Fitting a nanobody to the charged and hydrophobic surface of ribosomal protein eS17

A surface that mixes arginines with hydrophobic side chains asks a binder to pair with positive charges, cover nonpolar groups and satisfy any backbone it buries. The target here, small ribosomal subunit protein eS17 from Nitrososphaerota, poses this problem to a 126-residue nanobody. All structures and binding effects described below are computed, and none has been measured.

Target sequence: MDRIRRISQTLLQRYPDRFTTDFEKNKEVLSELTIISSKTLRNHIAGYITKTLKTGSEEKEVIEAEAQAVQ

Starting nanobody: DVQLVESGGGLVQAGGSLRLSCAASGFTLSSYNMYWGRQAPGKGREWVSGIRGGDGSTAYASSVKGRFTISRDNAKNTLYLQMNNLKPEDTALYYCVKDKETLDYLTPDMNAGLYWGQGTQVTVSS

Here is the predicted structure of the unmutated complex.
Amino acid sequence: MDRIRRISQTLLQRYPDRFTTDFEKNKEVLSELTIISSKTLRNHIAGYITKTLKTGSEEKEVIEAEAQAVQ
Amino acid sequence: DVQLVESGGGLVQAGGSLRLSCAASGFTLSSYNMYWGRQAPGKGREWVSGIRGGDGSTAYASSVKGRFTISRDNAKNTLYLQMNNLKPEDTALYYCVKDKETLDYLTPDMNAGLYWGQGTQVTVSS
């Protein structure tokens, strides 16, 4: 888990605009940006990135909804 | 201060061999991902080979796999590229490249913010 988290966080920092909430697309992007021979490790990283972005997107939507409600 | 000084380029006949060297200073070479890149006249930068910081695992572009060998000498803080069975299409300015950060993976993305040396010219005649 530490290796998966470190690589995923580094990729999100280095390439903030390349990843999405789509797991299959994130696997393709990961293959363009990295050389990781273990398919299992690549898939886990892609999954971690996807989950991280889905969680962040959900939080942003809640914050924006709360801001609109105050108006 | 990061410095990368390439040497060992030259003119060689097709089928020949050259060994490129890159003397690194200002950092511990074995702690970073290191690469060889090249640029042929009128073309973009091309990833050639990489060696991972720490464990020293290697990777190669398909066009050079089996002909080129990347290695390093940690005691001399020096990166090498052994080029065998050279072809005219290998003609290019060859660059030693340092990754900016200590990454757990090699990247073929030569447009990332990497440190590049001045290059050493390799010319392969037919």
């Amino acid at each position: 888990m530490d290796r998966i988290r470190r690589i995923s966080q580094t990729l999100l920092q280095r390439y903030p605009d390349r990843f999405t909430t789509d797991f299959e697309k994130n696997k393709e992007v990961l293959s363009e940006l990295t050389i990781i021979s273990s398919k299992t490790l690549r898939n886990h990283i892609a999954g971690y990135i996807t989950k991280t972005l889905k969680t962040g997107s959900e939080e942003k939507e809640v914050i924006e909804a709360e801001a609109q409600a105050v108006q | 201060d990061v410095q990368l000084v390439e040497s060992g380029g030259g003119l060689v006949q097709a089928g020949g061999s050259l060994r490129l060297s890159c003397a690194a200073s200002g950092f511990t070479l074995s702690s970073y991902n290191m690469y060889w890149g090249r640029q042929a006249p009128g073309k973009g930068r091309e990833w050639v080979s990489g060696i991972r910081g720490g464990d020293g695992s290697t990777a190669y572009a398909s066009s050079v796999k089996g002909r080129f060998t990347i290695s390093r000498d940690n005691a001399k803080n020096t990166l090498y590229l052994q080029m065998n069975n050279l072809k005219p299409e290998d003609t290019a300015l060859y660059y030693c490249v340092k990754d900016k950060e200590t990454l757990d993976y090699l990247t073929p993305d030569m447009n990332a913010g990497l440190y590049w040396g001045q290059g050493t010219q390799v010319t392969v005649s037919s």

Numbering runs sequentially along each chain, without an antibody scheme. On the target, a helix carries R3, R6, I7, T10, L11 and R14, followed by Y15 in a loop. Nearby, helical S31, E32 and L33 lead into the loop residues T34, I35 and I36. The nanobody binds in the model mainly through CDR3, which holds every edited position from 99 to 114. Each round edits the parent sequence, meaning the best design so far, and is judged against it.

Round 1 changes R to L at position 52, D to N at 99 and L to F at 114. R52, in CDR2, lies near the like charge of target R3, D99 forms a salt bridge with target R14, and L114 has no steady contact. Predicted binding is weaker, and the variant cannot be placed reliably. Losing the salt bridge may outweigh any relief from repulsion.

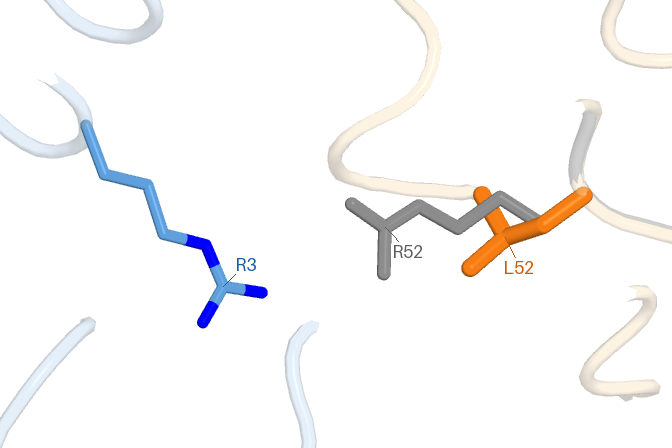
R to L at position 52 near R3, overlaid on the parent pose, with the old side chain gray, the new one orange and target residues blue. Each close-up shows one of several predicted models, with close polar atoms joined by dashes; only those that persist from model to model count as bonds in the text.

Round 2 changes D to A at position 99, Y to S at 105 and D to T at 109. Besides the D99 salt bridge, this involves Y105, which lies against target I7, L11, T34 and I36, and D109, which hydrogen bonds to target Y15. The modelled interaction gets weaker, with no dependable pose. Both charge and nonpolar bulk are removed, and either could matter.

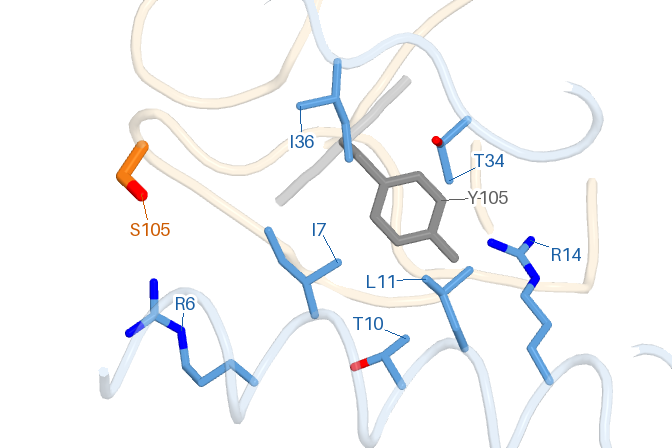
Y to S at position 105, overlaid on the parent pose, with I7, L11, T34 and I36.

Round 3 changes D to F at position 99, D to N at 104 and Y to F at 105. D104 pairs with target R6 and touches I7, while D99 and Y105 make the contacts just described. The combination is computed to be unfavorable, and its placement is uncertain. Removing acids that face arginines is a plausible cause.

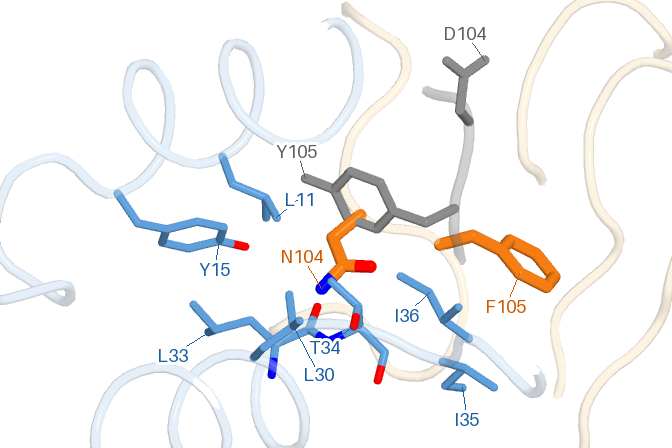
Y to F at 105 and D to N at 104, overlaid on the parent pose, with L11, Y15 and L33 to I36.

Round 4 changes D to E at position 104, the partner of target R6, along with L to E at 106 and P to D at 108. L106 touches target I35 and shares a backbone hydrogen bond with it, while P108 rests on L33, T34 and I35. The result is a predicted loss with no settled pose. Acids may suit the nonpolar surroundings of I35 poorly, though no edit is isolated.

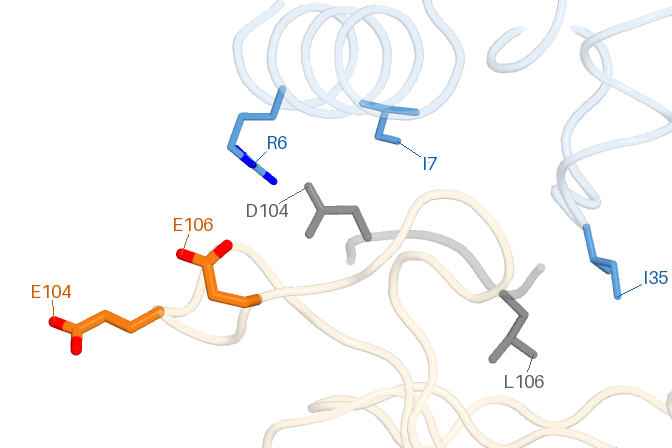
L to E at 106 and D to E at 104, overlaid on the parent pose, with R6, I7 and I35.

Round 5 changes T to V at position 107, where threonine hydrogen bonds to the backbone of target L33. The variant is expected to be a weaker binder, and its pose is unreliable. Valine has nearly the same shape but no hydroxyl, which suggests that the hydrogen bond matters in this parent.

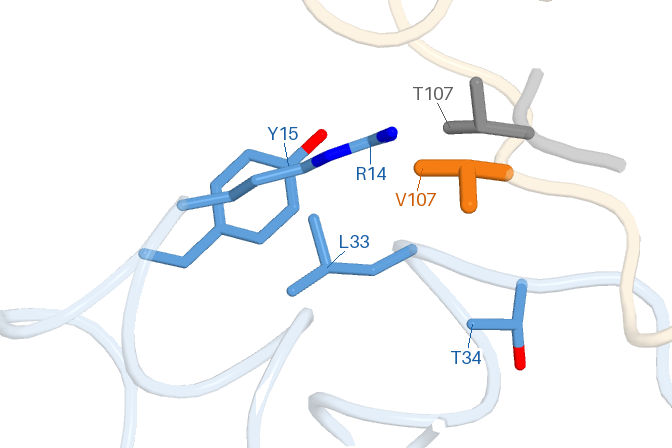
T to V at position 107, with R14, Y15, L33 and T34.

Round 6 changes A to M at position 59, Y to H at 105 and P to L at 108. A59, in CDR2, touches target I35, as does P108, and Y105 covers the patch around I7 and L11. Predicted binding is weaker, without a trustworthy pose. Crowding near I35 and poorer coverage of the patch are both possible.

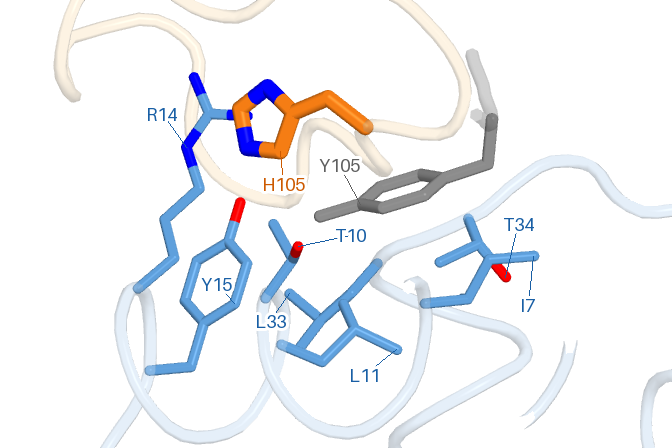
Y to H at position 105, overlaid on the parent pose, with I7, T10, L11, L33 and T34.

Round 7 changes D to Y at both 99 and 109, the partners of target R14 and Y15. A predicted loss follows, and the orientation is left unresolved. Bulky neutral rings probably substitute poorly for small carboxylates here.

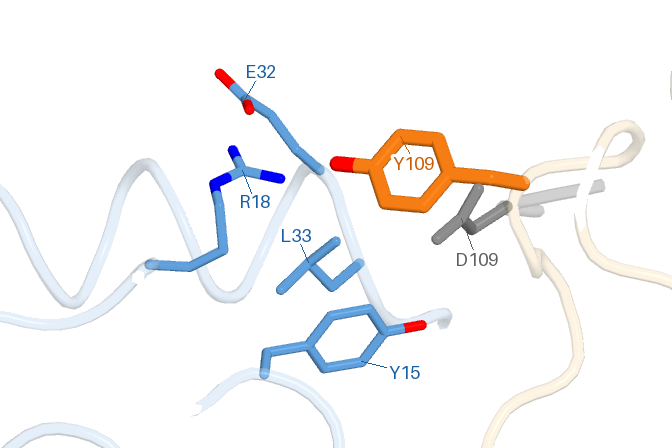
D to Y at position 109, overlaid on the parent pose, with Y15, R18, E32 and L33.

Round 8 changes only Y to H at position 105, the ring against target I7, L11, T34 and I36. The modelled interaction gets weaker, and no convincing pose emerges. Histidine is smaller and more polar, so it likely fills this largely hydrophobic patch less well.

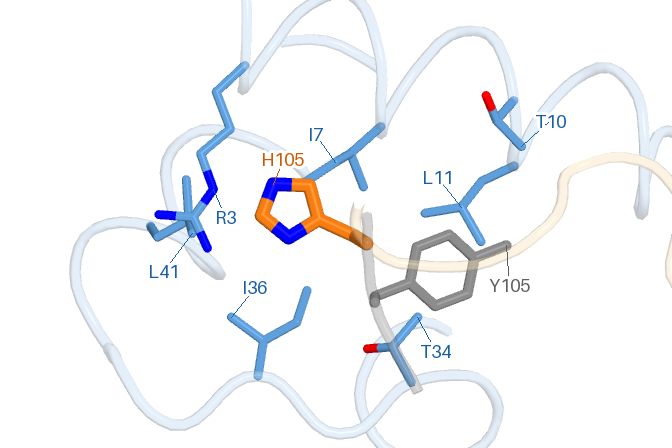
Y to H at position 105, overlaid on the parent pose, with I7, L11, T34 and I36.

Round 9 changes R to F at position 52, near target R3, and Y to I at 105, on the same patch. The pair is computed to be unfavorable, with a doubtful pose. A branched side chain may not replace a flat ring, although position 52 could also contribute.

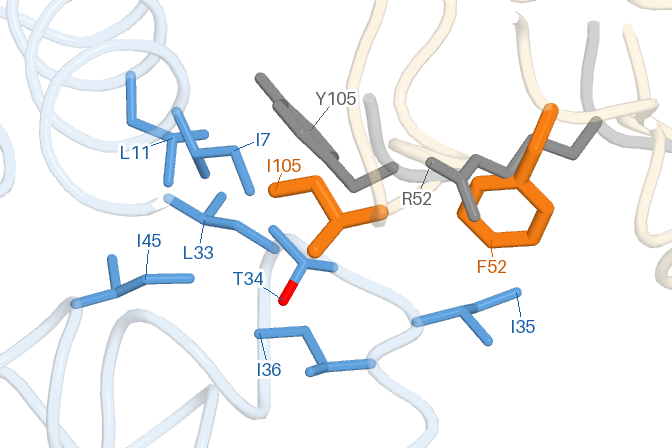
Y to I at 105 and R to F at 52, with I7, L11 and L33 to I36.

Round 10 changes D to S at position 109, which hydrogen bonds to target Y15. Predicted binding is weaker, and the complex is poorly defined. Serine can form hydrogen bonds, but it probably lacks the reach or charge needed here.

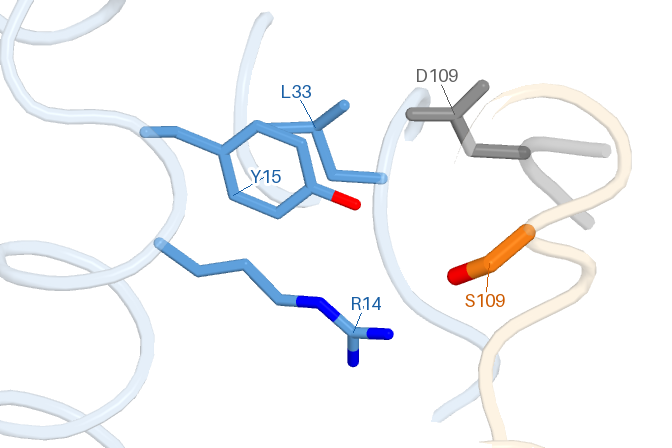
D to S at position 109, overlaid on the parent pose, with R14, Y15 and L33.

Round 11 changes L to V at position 106, which meets target I35 through side chain and backbone. This is a predicted loss, again without a secure placement. Valine is shorter and branches nearer the main chain, which may disturb packing or backbone pairing.

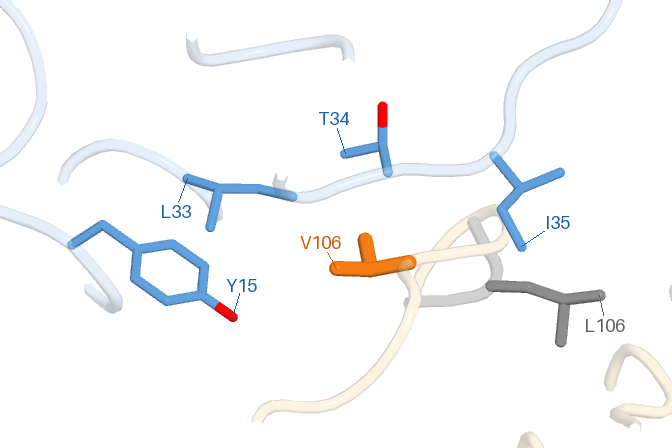
L to V at position 106, overlaid on the parent pose, with Y15, L33, T34 and I35.

Round 12 changes R to L at position 52, D to Y at 99 and D to L at 109, residues that face target R3, R14 and Y15 respectively. The variant is expected to be a weaker binder and has no reliable pose. The loss of polar partners for R14 and Y15 may be responsible. The starting design remains the parent sequence.

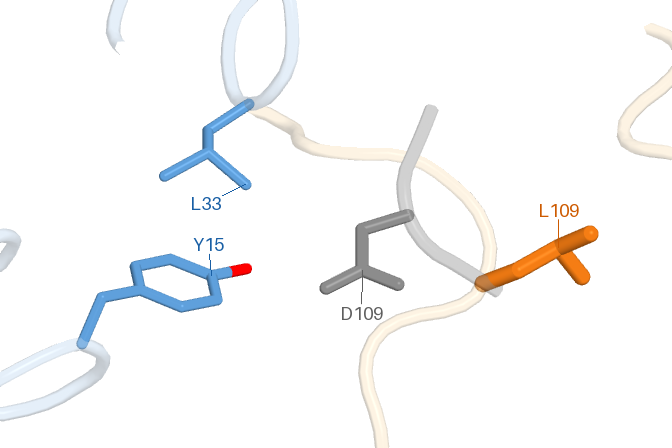
D to L at position 109, overlaid on the parent pose, with Y15 and L33.

Round 13 changes R to N at position 52, P to K at 108 and A to K at 112. R52 sits near target R3, P108 rests on L33 to I35, and A112 only grazes R14 and Y15. The modelled interaction gets much stronger, and all three edits enter the parent sequence.

N52 makes no steady contact, so the close approach of like charges is gone. K108 lies along target E32 to I35, hydrogen bonds to the S31 backbone and pairs its own backbone with that of L33. K112 lies against R14 and Y15 and hydrogen bonds to the R14 backbone, while binder D109 now also packs against Y15. Lysine offers a long nonpolar stem with a donor at its tip, and unlike proline it has a backbone NH. These features plausibly help, but the credit cannot be divided among the edits.

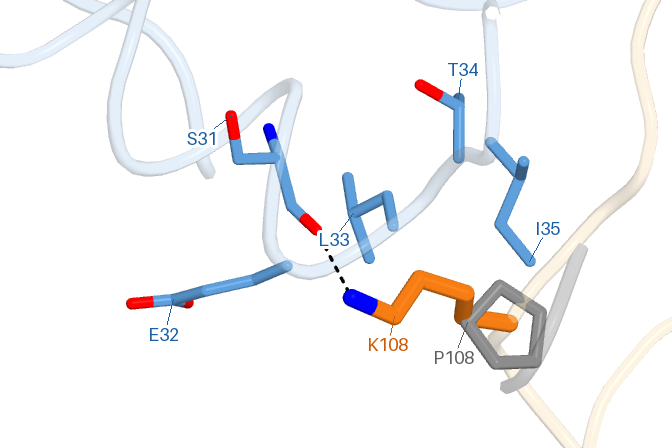
P to K at position 108, with S31, E32, L33, T34 and I35.

Round 14 changes L to F at position 103, where leucine lightly brushes target T10 and R14. Predicted binding is much weaker. The ring does pack against both residues, but binder D104 loses a backbone hydrogen bond to target R3. The added bulk may shift the loop at a cost greater than the new contact repays.

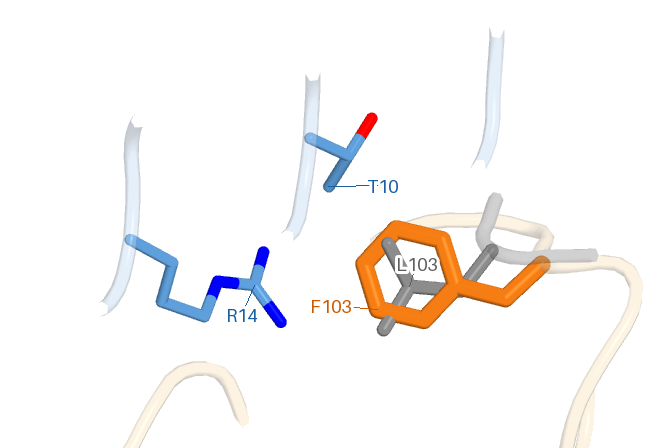
L to F at position 103, with T10 and R14.

Round 15 changes G to E at position 113, which makes only glancing contact with target R14. The outcome is a large predicted loss. Glutamate finds no steady partner, despite the nearby arginine. The contacts do not explain the drop, though the loop may need glycine's conformational freedom.

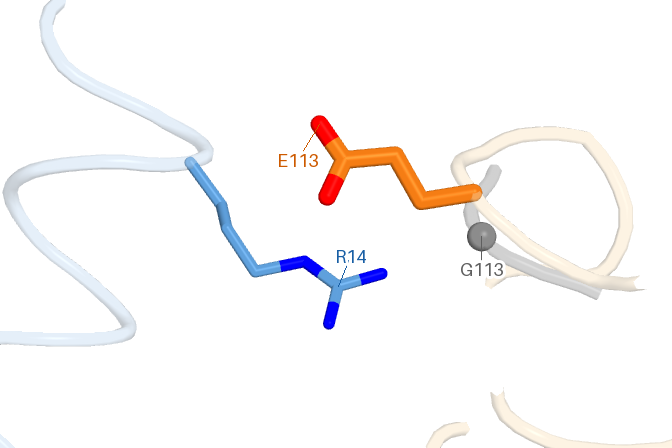
G to E at position 113, with R14.

Round 16 changes D to Y at position 104 and D to W at 109. D104 engages target R3, R6 and I7, and D109 bonds to and lies against Y15. The pair is computed to be strongly unfavorable, and the pose becomes uncertain. Large rings probably cannot replace these charged contacts, so the round 13 design stays the parent sequence.

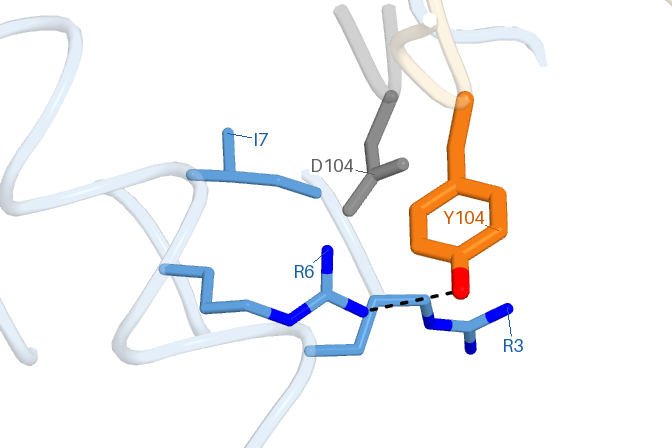
D to Y at position 104, with R3, R6 and I7.

Round 17 changes G to A at position 53, in CDR2, and K to L at 100. Neither residue touches the target steadily. There is a predicted gain, and both edits are carried forward. The new residues make no steady contact either, so any explanation, such as better loop shape or less positive charge, is conjecture.

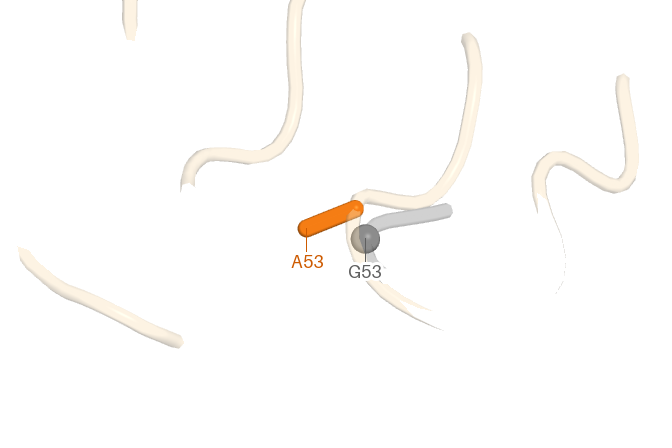
G to A at position 53, with no target residue close enough to draw.

Round 18 changes D to E at position 104. In this parent, aspartate forms salt bridges with target R3 and R6, makes a backbone hydrogen bond to R3 and touches I7. Predicted binding is stronger, and the edit is kept. E104 retains R6 and I7 but releases R3, while binder Y105 gains a hydrogen bond to R14. The longer acid may let the loop settle more comfortably. The same edit was part of the predicted loss in round 4, with different companions and a different parent.

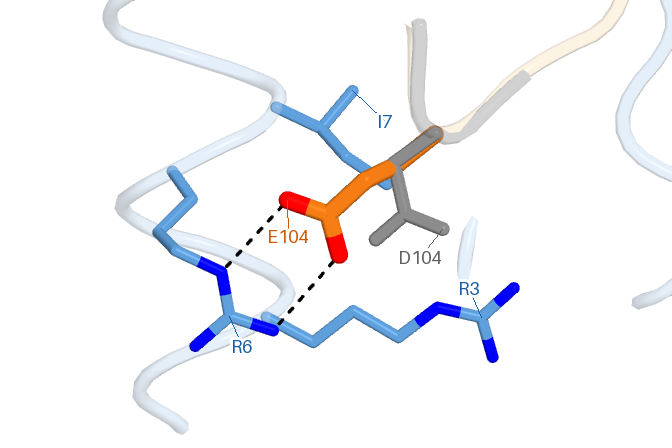
D to E at position 104, with R3, R6 and I7.

Round 19 changes K to P at position 112. Lysine here rests on target R14 and Y15 and hydrogen bonds with R14, using both its own backbone and the target's. The modelled interaction gets much weaker, and the edit is dropped. Proline makes no steady contact, and binder L103 and Y105 also lose their contacts with R14, suggesting that K112 helps organize this region.

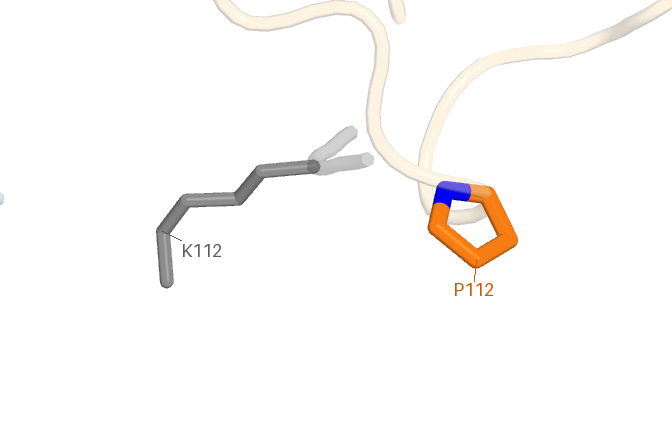
K to P at position 112, with the parent overlaid on the variant's pose and no target residue close enough to draw.

The best design comes from round 18. It carries N52, A53, L100, E104, K108 and K112, has a confidently modelled interface, and is expected to be a much stronger binder than the start.

Final nanobody: DVQLVESGGGLVQAGGSLRLSCAASGFTLSSYNMYWGRQAPGKGREWVSGINAGDGSTAYASSVKGRFTISRDNAKNTLYLQMNNLKPEDTALYYCVKDLETLEYLTKDMNKGLYWGQGTQVTVSS

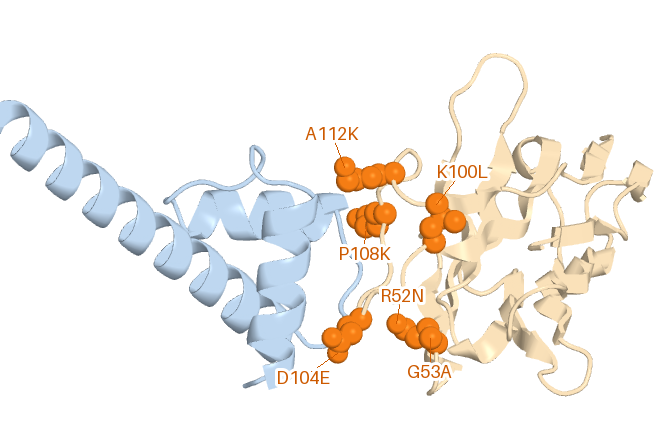
The final complex, with the target pale blue, the binder pale orange and the side chains that differ from the start as orange spheres.

The predictions favor a binder that meets the target's arginines with acids and covers the nonpolar surface beside them. Binder E104 pairs with target R6, and E101 pairs with R14, the partner of D99 in the starting design. Tyrosine is preferred at 105, against I7, L11, T34 and I36, and aspartate at 109, against Y15. Leucine at 106 pairs its backbone with target I35, which framework W47 and CDR2 A59 also touch. Lysines at 108 and 112 supply packing and hydrogen bonds along target S31 to I35 and at R14 and Y15.

The predictions argue against phenylalanine at 103, histidine at 105, valine at 106 or 107, serine at 109, proline at 112 and glutamate at 113, each unfavorable on its own in the parent tested. They also discourage combinations that strip acids from CDR3. On this surface, added bulk or charge appears useful only where it fits without disturbing the loop's other contacts.